Fitting a minibinder to an insect polyprenyl synthetase

The surface this binder covers is mostly helical, with a loop along one edge. It mixes nonpolar patches of valine, leucine and methionine with small polar side chains and a number of charges. It belongs to a polyprenyl synthetase family protein from Neoptera, possibly a single domain of it. The binder has 94 residues and four helices.

Target sequence: MPGTMSAGTMRRLASSMQSTSTGSLPDYGAQIVDPYRLLEDDLHGIYEDIRSELERNTNQPELNTIATYYFDGQGKALRPMVAILMAKAVAMISEMIHSASLIHDDVIDQSDFRRGKPSVNVLWNHKKVAMAGDFILAVASMMIARLRSDEVTLVLSQVVTDLVQGEFMQLGSKETENERFAHYLTKTYRKTASLIANSVKAVALLSGADETTSELAFQYGRNLGLSFQLVDDLLDFVSSIQS

Starting binder: DVSDMSDEEIDEEIEKIYEKAKDFIEKVINSDVTKEEIRELIEEVVEFRFKGLDFGDKELYKFAVALYTLFIQYYYVGNNEIVKEKLRELLDFI

Predicted complex (target, then binder):
Amino acid sequence: MPGTMSAGTMRRLASSMQSTSTGSLPDYGAQIVDPYRLLEDDLHGIYEDIRSELERNTNQPELNTIATYYFDGQGKALRPMVAILMAKAVAMISEMIHSASLIHDDVIDQSDFRRGKPSVNVLWNHKKVAMAGDFILAVASMMIARLRSDEVTLVLSQVVTDLVQGEFMQLGSKETENERFAHYLTKTYRKTASLIANSVKAVALLSGADETTSELAFQYGRNLGLSFQLVDDLLDFVSSIQS
Amino acid sequence: DVSDMSDEEIDEEIEKIYEKAKDFIEKVINSDVTKEEIRELIEEVVEFRFKGLDFGDKELYKFAVALYTLFIQYYYVGNNEIVKEKLRELLDFI
């Protein structure tokens, strides 16, 4: 079995994603699948992309021929397949955490029931939606555990605490403009960008990156997430003024 | 029944929930709770979240979702110092 992750390890990962029979937590069946078939679209053209990057970075024909010789599409691409499979697992976990966060936000933000009485039908629907969010978080947490990486568990668990910390942040009434902007960035990081930053770092860690590279991946994800949210907030502000 | 509670009674109930949550967190941090024990705590935390919804208290609701998630992670990962450290961070907010 070549590389750091064998087909047997992939089979155990797939099997460990089976639901438990404990009764109170989610249970669903597992499938044993061929990772090359599962990742066919993701692996398509990877050798062509490698050749293109090598060609882009040199105009020396002899070097280009030598450097691209082994990327002719005849290999099984085991290392890319394992890397993409692990990245896909983190991407699935990240999207699940994101969606569950949105579900819970929608339940409590659209529910202005503080000290009031919703109808039974409205309350029951909100409780069903909240329980769906709980289910998604439980499955995501099971998938995190199946990765069996303390470092990945740390970075993905940090997202949970960042979301709570962002909700409890308060701005002082006498803050300067710079302090208000710094407060906005910290709150925005915790509520939005933390998921992207920690997900990219988790992928780097699973790919065997060292601490320096993993931190660069984190910073890349953080800046990307802050940039997206800053643009979204700017567009919302412009829309409210023009209405 | 929430409809029969005054604002002061609701605030007192919320405070009791945070006190229970603190006790749950400390139990998990300071001892090696079993999977059955953590499952029971998870069920209680789901009830805390429903109380947050019933009272319309966003902070309690979001806190309970986070606590649920960390307890679920503890359930699957097991006795893990990383999850306990995140529980300590959560404890500092209450």

All structures and outcomes here are computational, with each effect on binding predicted by an interface score rather than measured in an experiment. Each round makes replacements in the working design, the best binder so far, and is compared with it.

Round 1. With D54S and L90R, the design ranks far lower. The binder's Asp54, on helix 2, forms a salt bridge with the target's Lys127, whereas serine only grazes Leu123. On helix 4, Leu90 lies against the target's Val164, and arginine leaves that nonpolar partner to brush Thr161 and Gln165. The whole pose shifts, and either loss could be responsible.

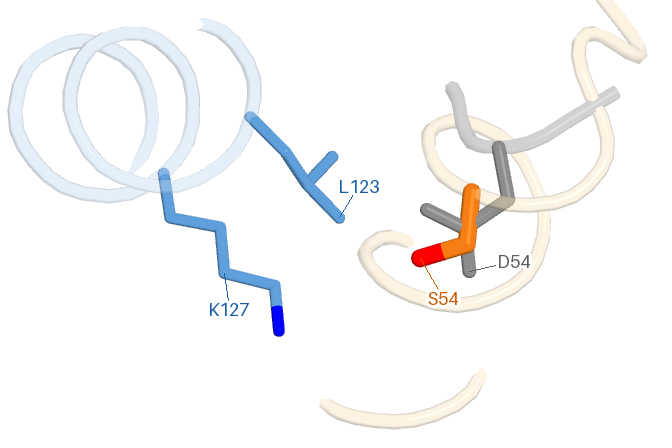
D54S beside the target's Leu123 and Lys127, with the old side chain in gray, the new one in orange and target residues in blue. In every panel, a dashed line is a polar contact in that particular model; the description keeps to bonds found in a majority of the models.

Round 2. F50V, Y76F and K86H are together disfavored by the calculation. Phe50 on binder helix 2 covers the target's Lys127 and Met131, which the shorter valine largely fails to reach. Phe76 keeps the tyrosine's contacts with the target's Ser141 and Met142. On helix 4, Lys86 runs along the target's Leu154, Ser157, Gln158 and Thr161 and hydrogen bonds to Gln158. Histidine bonds to the Leu154 backbone instead and loses Thr161. Positions 50 and 86 are thus the likelier sources of the drop.

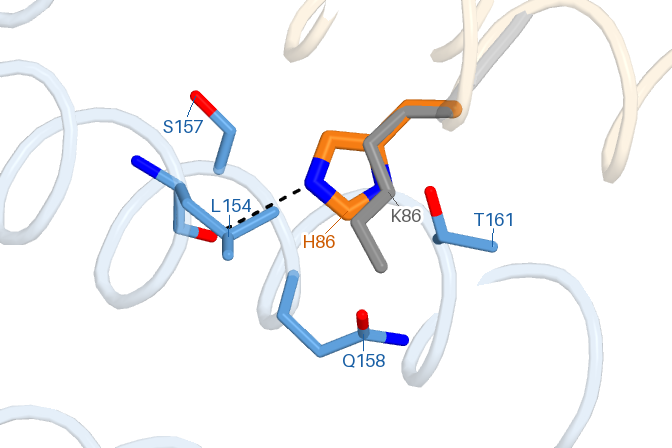
K86H with the target's Leu154, Ser157, Gln158 and Thr161.

Round 3. The pair K86F and E89D is far inferior by the score. Phenylalanine still rests against the target's Leu154, Ser157 and Gln158, but its ring cannot supply lysine's hydrogen bond. Aspartate, one carbon shorter than the binder's Glu89, gives up a hydrogen bond to the target's Thr161 and just skims Gln165. This stretch of helix 4 may need polar groups with enough reach.

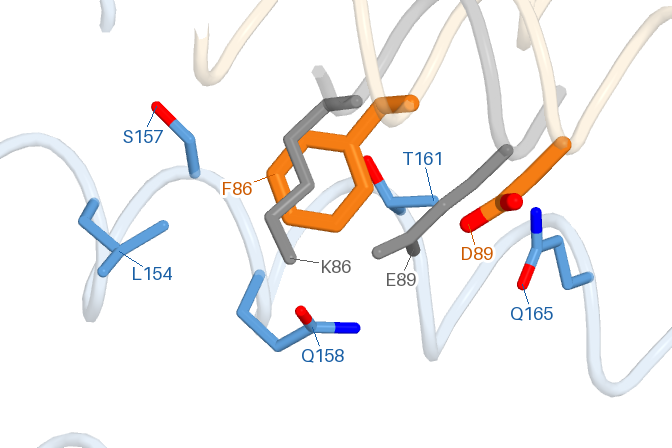
K86F and E89D with the target's Leu154, Ser157, Gln158, Thr161 and Gln165.

Round 4. Combining V46N, Y76L and K86M ranks much lower. The model cannot place this binder reliably, so there are no new contacts to read. Beforehand, Val46 on helix 2 hardly meets the target's Asp134, while Tyr76 and Lys86 both sit in the interface. Methionine lacks lysine's hydrogen bonding tip, but the cause remains open.

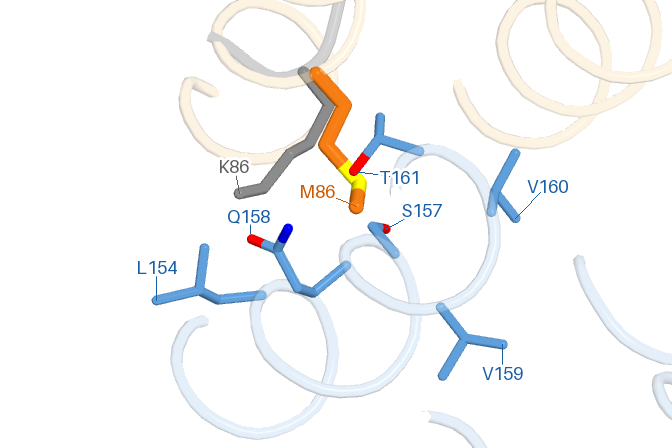
K86M laid onto the earlier design's pose, near the target's Leu154, Ser157, Gln158 and Thr161.

Round 5. The calculation strongly disfavors Y76W, K86E and F93A. Tryptophan retains the target's Ser141 and Met142 and adds a hydrogen bond to the Ala138 backbone. Glu86, however, keeps only Thr161 of lysine's partners and brings a negative charge close to the target's Asp162. Near the end of helix 4, alanine loses the contact Phe93 makes with the target's Gln165. Repulsion and lost coverage plausibly outweigh the new bond.

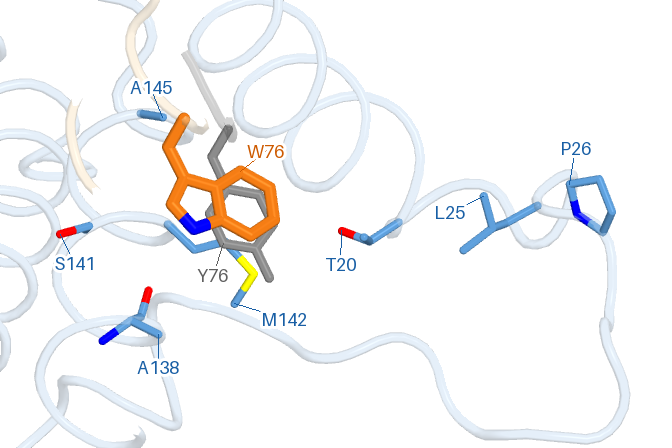
Y76W among target residues including Ala138, Ser141 and Met142.

Round 6. D1E and I10P leave the ranking about level. Neither acid at the binder's first position holds on to the target. Ile10 in helix 1 leans on the target's loop residue Arg115. Proline, which tends to disrupt helices, loses that contact, and the bonds from the binder's Asp7 and Asp11 to Arg115 go too. This edge of the interface appears to contribute little.

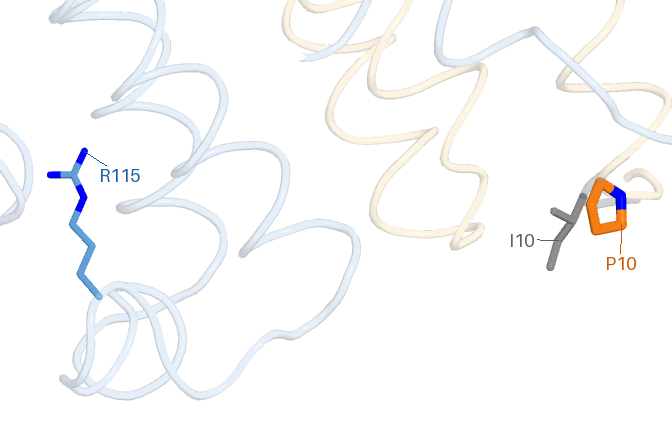
I10P near the target's Arg115.

Round 7. After Y18E and F55Y, the design is neither superior nor inferior by the score. Tyr18 on helix 1 has only a glancing contact with the target's Phe168, and glutamate has none that lasts. Phe55 on helix 2 makes a backbone hydrogen bond with the target's Arg115, while tyrosine merely brushes Arg114. Again the loop contact seems dispensable.

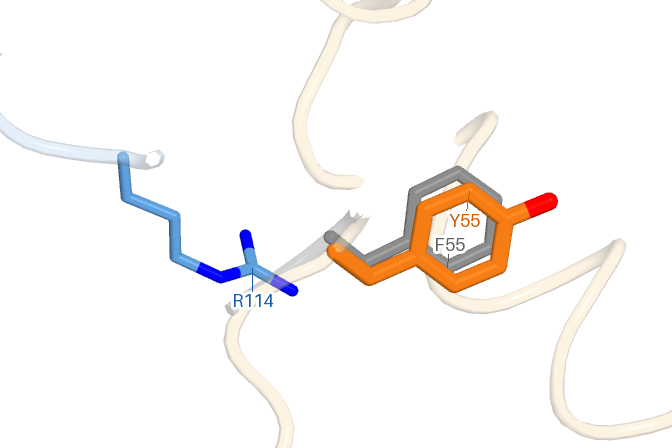
F55Y beside the target's Arg114.

Round 8. F50L with E89L ranks far below the working design. Neither leucine stays in contact with the target, so the binder loses both Phe50's cover of Lys127 and Met131 and Glu89's hydrogen bond to Thr161. As with valine earlier, an aliphatic side chain at position 50 does not reproduce the ring's reach, though its share of the drop is unknown.

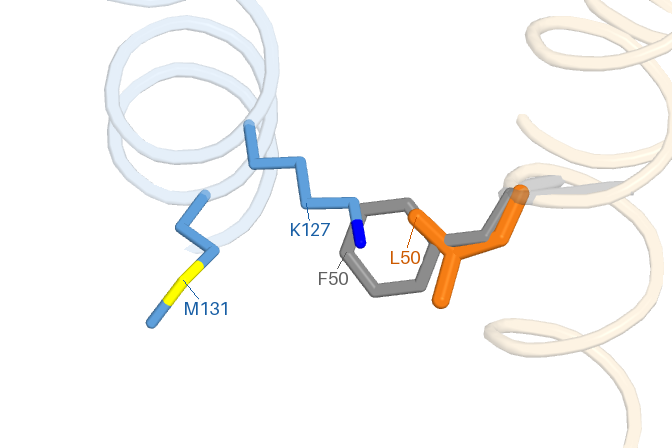
F50L with the target's Lys127 and Met131.

Round 9. Two tryptophans, L53W and Y61W, are heavily disfavored by the calculation. Leu53 on helix 2 nestles against the target's Val107, Leu123 and His126, and tryptophan extends this to Ser111, Phe113 and Pro118. On helix 3, Trp61 keeps the target's Val107 and Ile108 and reaches Ala130, but loses tyrosine's hydrogen bond and packing with His104. The salt bridge from binder Asp54 to target Lys127 also disappears. The added bulk may be displacing more valuable polar pairings.

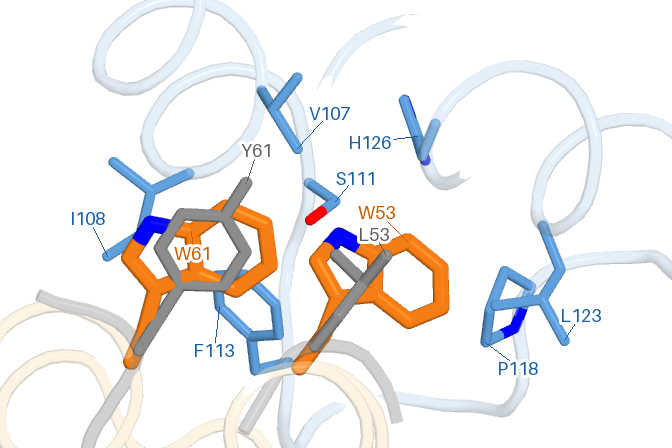
L53W and Y61W with the target's Val107, Ile108, Ser111, Phe113, Pro118, Leu123 and His126.

Round 10. F63T and Y76L rank about even with the working design. On helix 3, threonine weakens Phe63's contact with the target's Phe168, while Leu76 meets the target's Ser141 and Met142 as tyrosine does. Leucine's tolerance here suggests that the large drop in round 4 owes more to V46N, K86M or the combination.

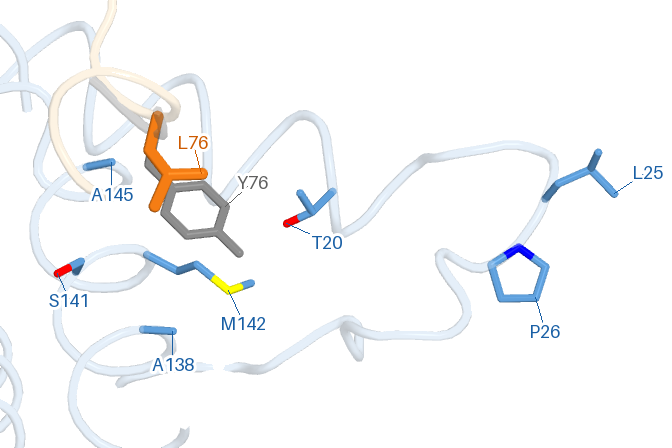
Y76L among target residues including Ala138, Ser141 and Met142.

Round 11. With Q73M and F93L, the design ranks higher. Gln73 on helix 3 touches the target's Ser141 and hydrogen bonds to Ser157, and methionine trades these for simple packing against Ser157. Leu93 spreads across the target's Val164, Gln165 and Phe168, where phenylalanine meets only Gln165. The binder's Leu90 also gains the target's Thr161. A closer nonpolar fit along helix 4 is a plausible reason, though neither replacement is tested alone. Both enter the working design.

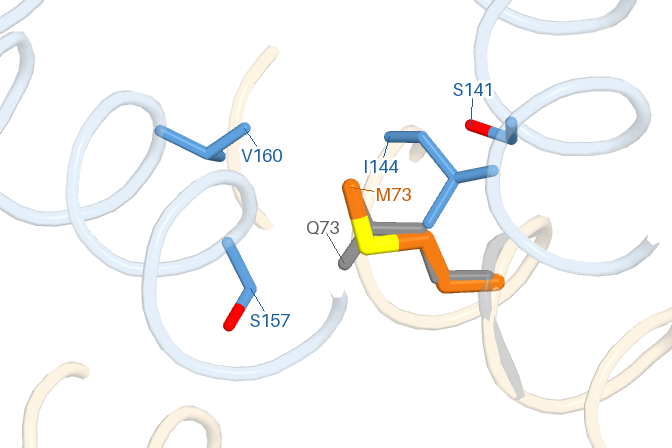
Q73M with the target's Ser141, Ile144, Ser157 and Val160.

Round 12. The calculation has no clear preference for or against F55L and K62Y. Position 55 goes from a faint contact with the target's Arg115 to none. Lys62 on helix 3 has a salt bridge to the target's Asp105 and lies against Glu167. Tyrosine substitutes a hydrogen bond to Asp105 and adds packing with Ile108 and Leu163, which may make up for the missing charge. Neither replacement is kept.

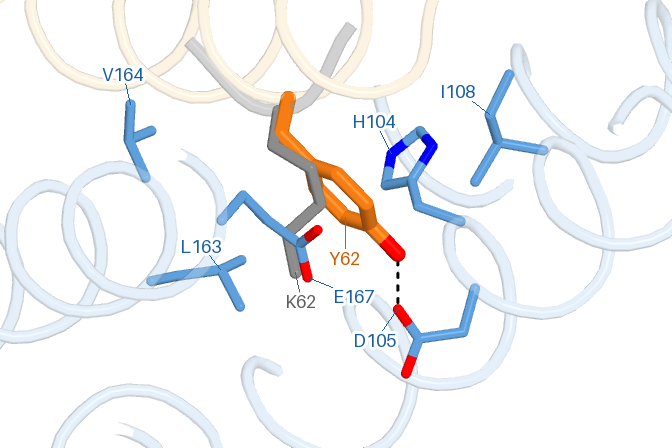
K62Y with target residues including Asp105, Ile108, Leu163 and Glu167.

Round 13. G52E and T69A prove far inferior by the score, and the model finds no dependable placement for the binder. In the working design, Gly52 on helix 2 sits just within reach of the target's Ile108, and Thr69 on helix 3 rests on Val160. Glutamate might crowd the first site and alanine underfill the second, but no contacts are available to check this.

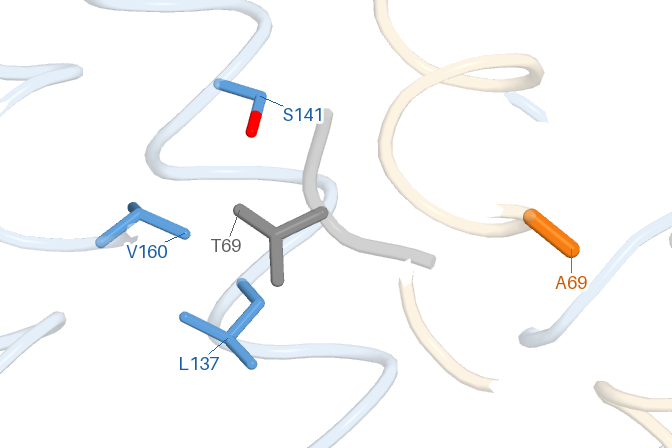
T69A laid onto the earlier design's pose, near the target's Leu137, Ser141 and Val160.

Round 14. A much lower ranking follows M73W and Y75E. Where Met73 touches the target's Ser157, tryptophan also reaches Ile144, Leu156 and Val160 and hydrogen bonds to Ser141. Its helix 3 neighbor Tyr75 lies against the target's Leu25, a contact glutamate loses. The contacts alone do not explain so large a drop, although a crowded ring or an acid facing leucine could contribute.

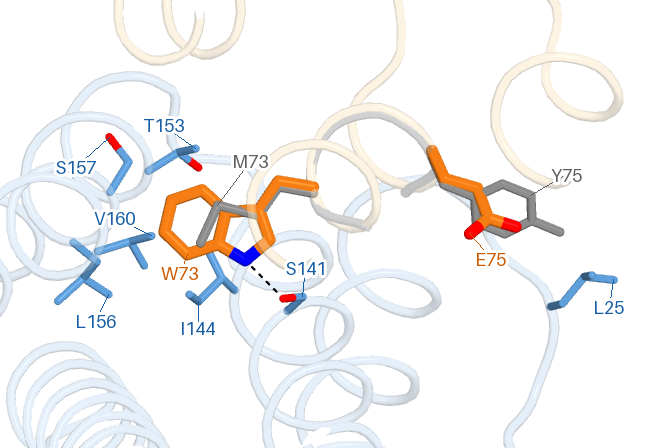
M73W and Y75E with target residues including Leu25, Ser141, Ile144, Leu156, Ser157 and Val160.

Round 15. K58R, K62F and K86Q are favored by the calculation. On helix 3, Arg58 keeps lysine's salt bridges to the target's Asp109 and Glu167 and adds Asp105, despite lying near the positive Lys191. Phe62 gives up its predecessor's bridge to Asp105 and lies across the target's His104, Asp105, Ile108 and Glu167. The two seem to divide the work, with arginine's broad charged tip serving the acids and the ring filling space. On helix 4, Gln86 hydrogen bonds to both Gln158 and Thr161 of the target, and the binder's Glu89 moves its bond to Gln158. The credit cannot be split, and all three join the working design.

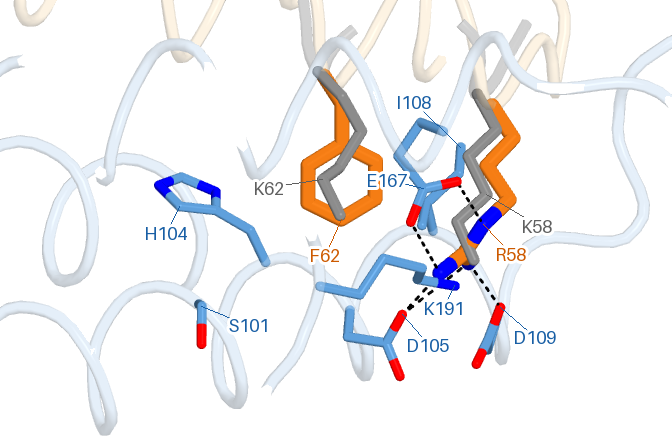
K58R and K62F with target residues including His104, Asp105, Ile108, Asp109, Glu167 and Lys191.

Round 16. V2Y and I94A, at opposite ends of the binder, rank far lower and yield no trustworthy pose. Beforehand, Val2 touches the target's Gly116, and Ile94 only skims Phe168. Such light contacts do not account for the result.

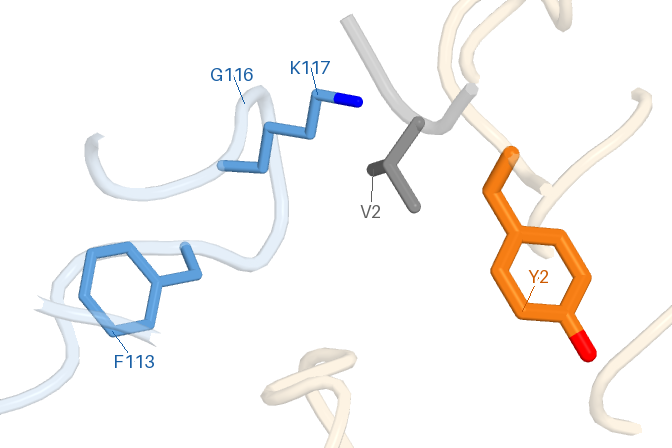
V2Y laid onto the earlier design's pose, near the target's Phe113, Gly116 and Lys117.

Round 17. By the score, Y61L with F62S is far inferior. Of Tyr61's target partners, leucine keeps Ile108 and loses both Val107 and the hydrogen bonded His104. Of Phe62's, serine keeps only Glu167. Removing both rings from helix 3 probably leaves this patch underfilled, and, as in round 9, a large drop accompanies the loss of tyrosine's bond to His104.

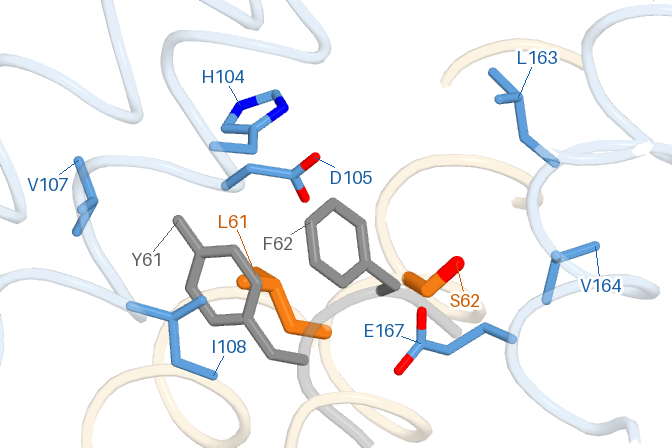
Y61L and F62S with target residues including His104, Asp105, Val107, Ile108 and Glu167.

The best design overall comes from round 15 and carries K58R, K62F, Q73M, K86Q and F93L. It ranks higher than the start, and its interface is predicted with confidence.

Final binder: DVSDMSDEEIDEEIEKIYEKAKDFIEKVINSDVTKEEIRELIEEVVEFRFKGLDFGDRELYFFAVALYTLFIMYYYVGNNEIVKEQLRELLDLI

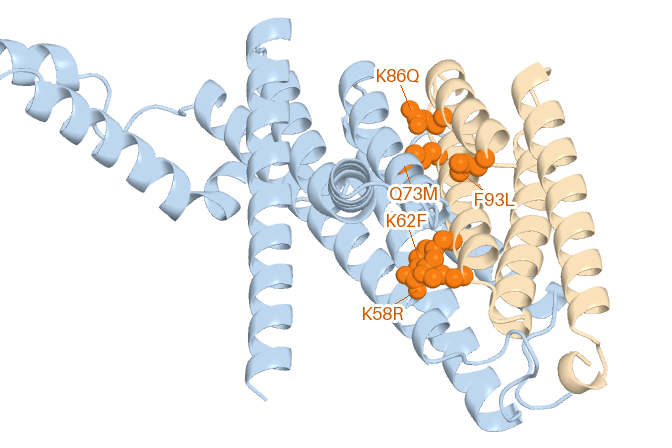
The final complex, with the target in pale blue, the binder in pale orange and the side chains that differ from the start as orange spheres.

So what does this target want? Replacements always come in groups here, so each preference is an inference. On binder helix 3, the predictions favor arginine at 58 facing the target's Asp105, Asp109 and Glu167, tyrosine at 61 bonded to His104, and a large side chain at 62, with phenylalanine in the best design. Further along, they favor keeping Thr69 against the target's Val160 and Tyr75 against Leu25, with methionine at 73. On helix 2, they favor Phe50 over the target's Lys127 and Met131, Leu53 beside Val107, and an acid at 54 for Lys127. Helix 4 is predicted to do best with long polar side chains, Gln86 and Glu89, toward the target's Gln158 and Thr161, followed by leucines at 90 and 93 against Val164 and, for the latter, Phe168.

Binder positions 10, 18, 55 and 63 look forgiving, and position 76 accepts leucine. The predictions disfavor designs with an acid or a nonpolar residue at 86, a charge at 90, smaller side chains at 50, 61 or 69, or tryptophan at 53, 61 or 73, even where its bulk touches more of the target.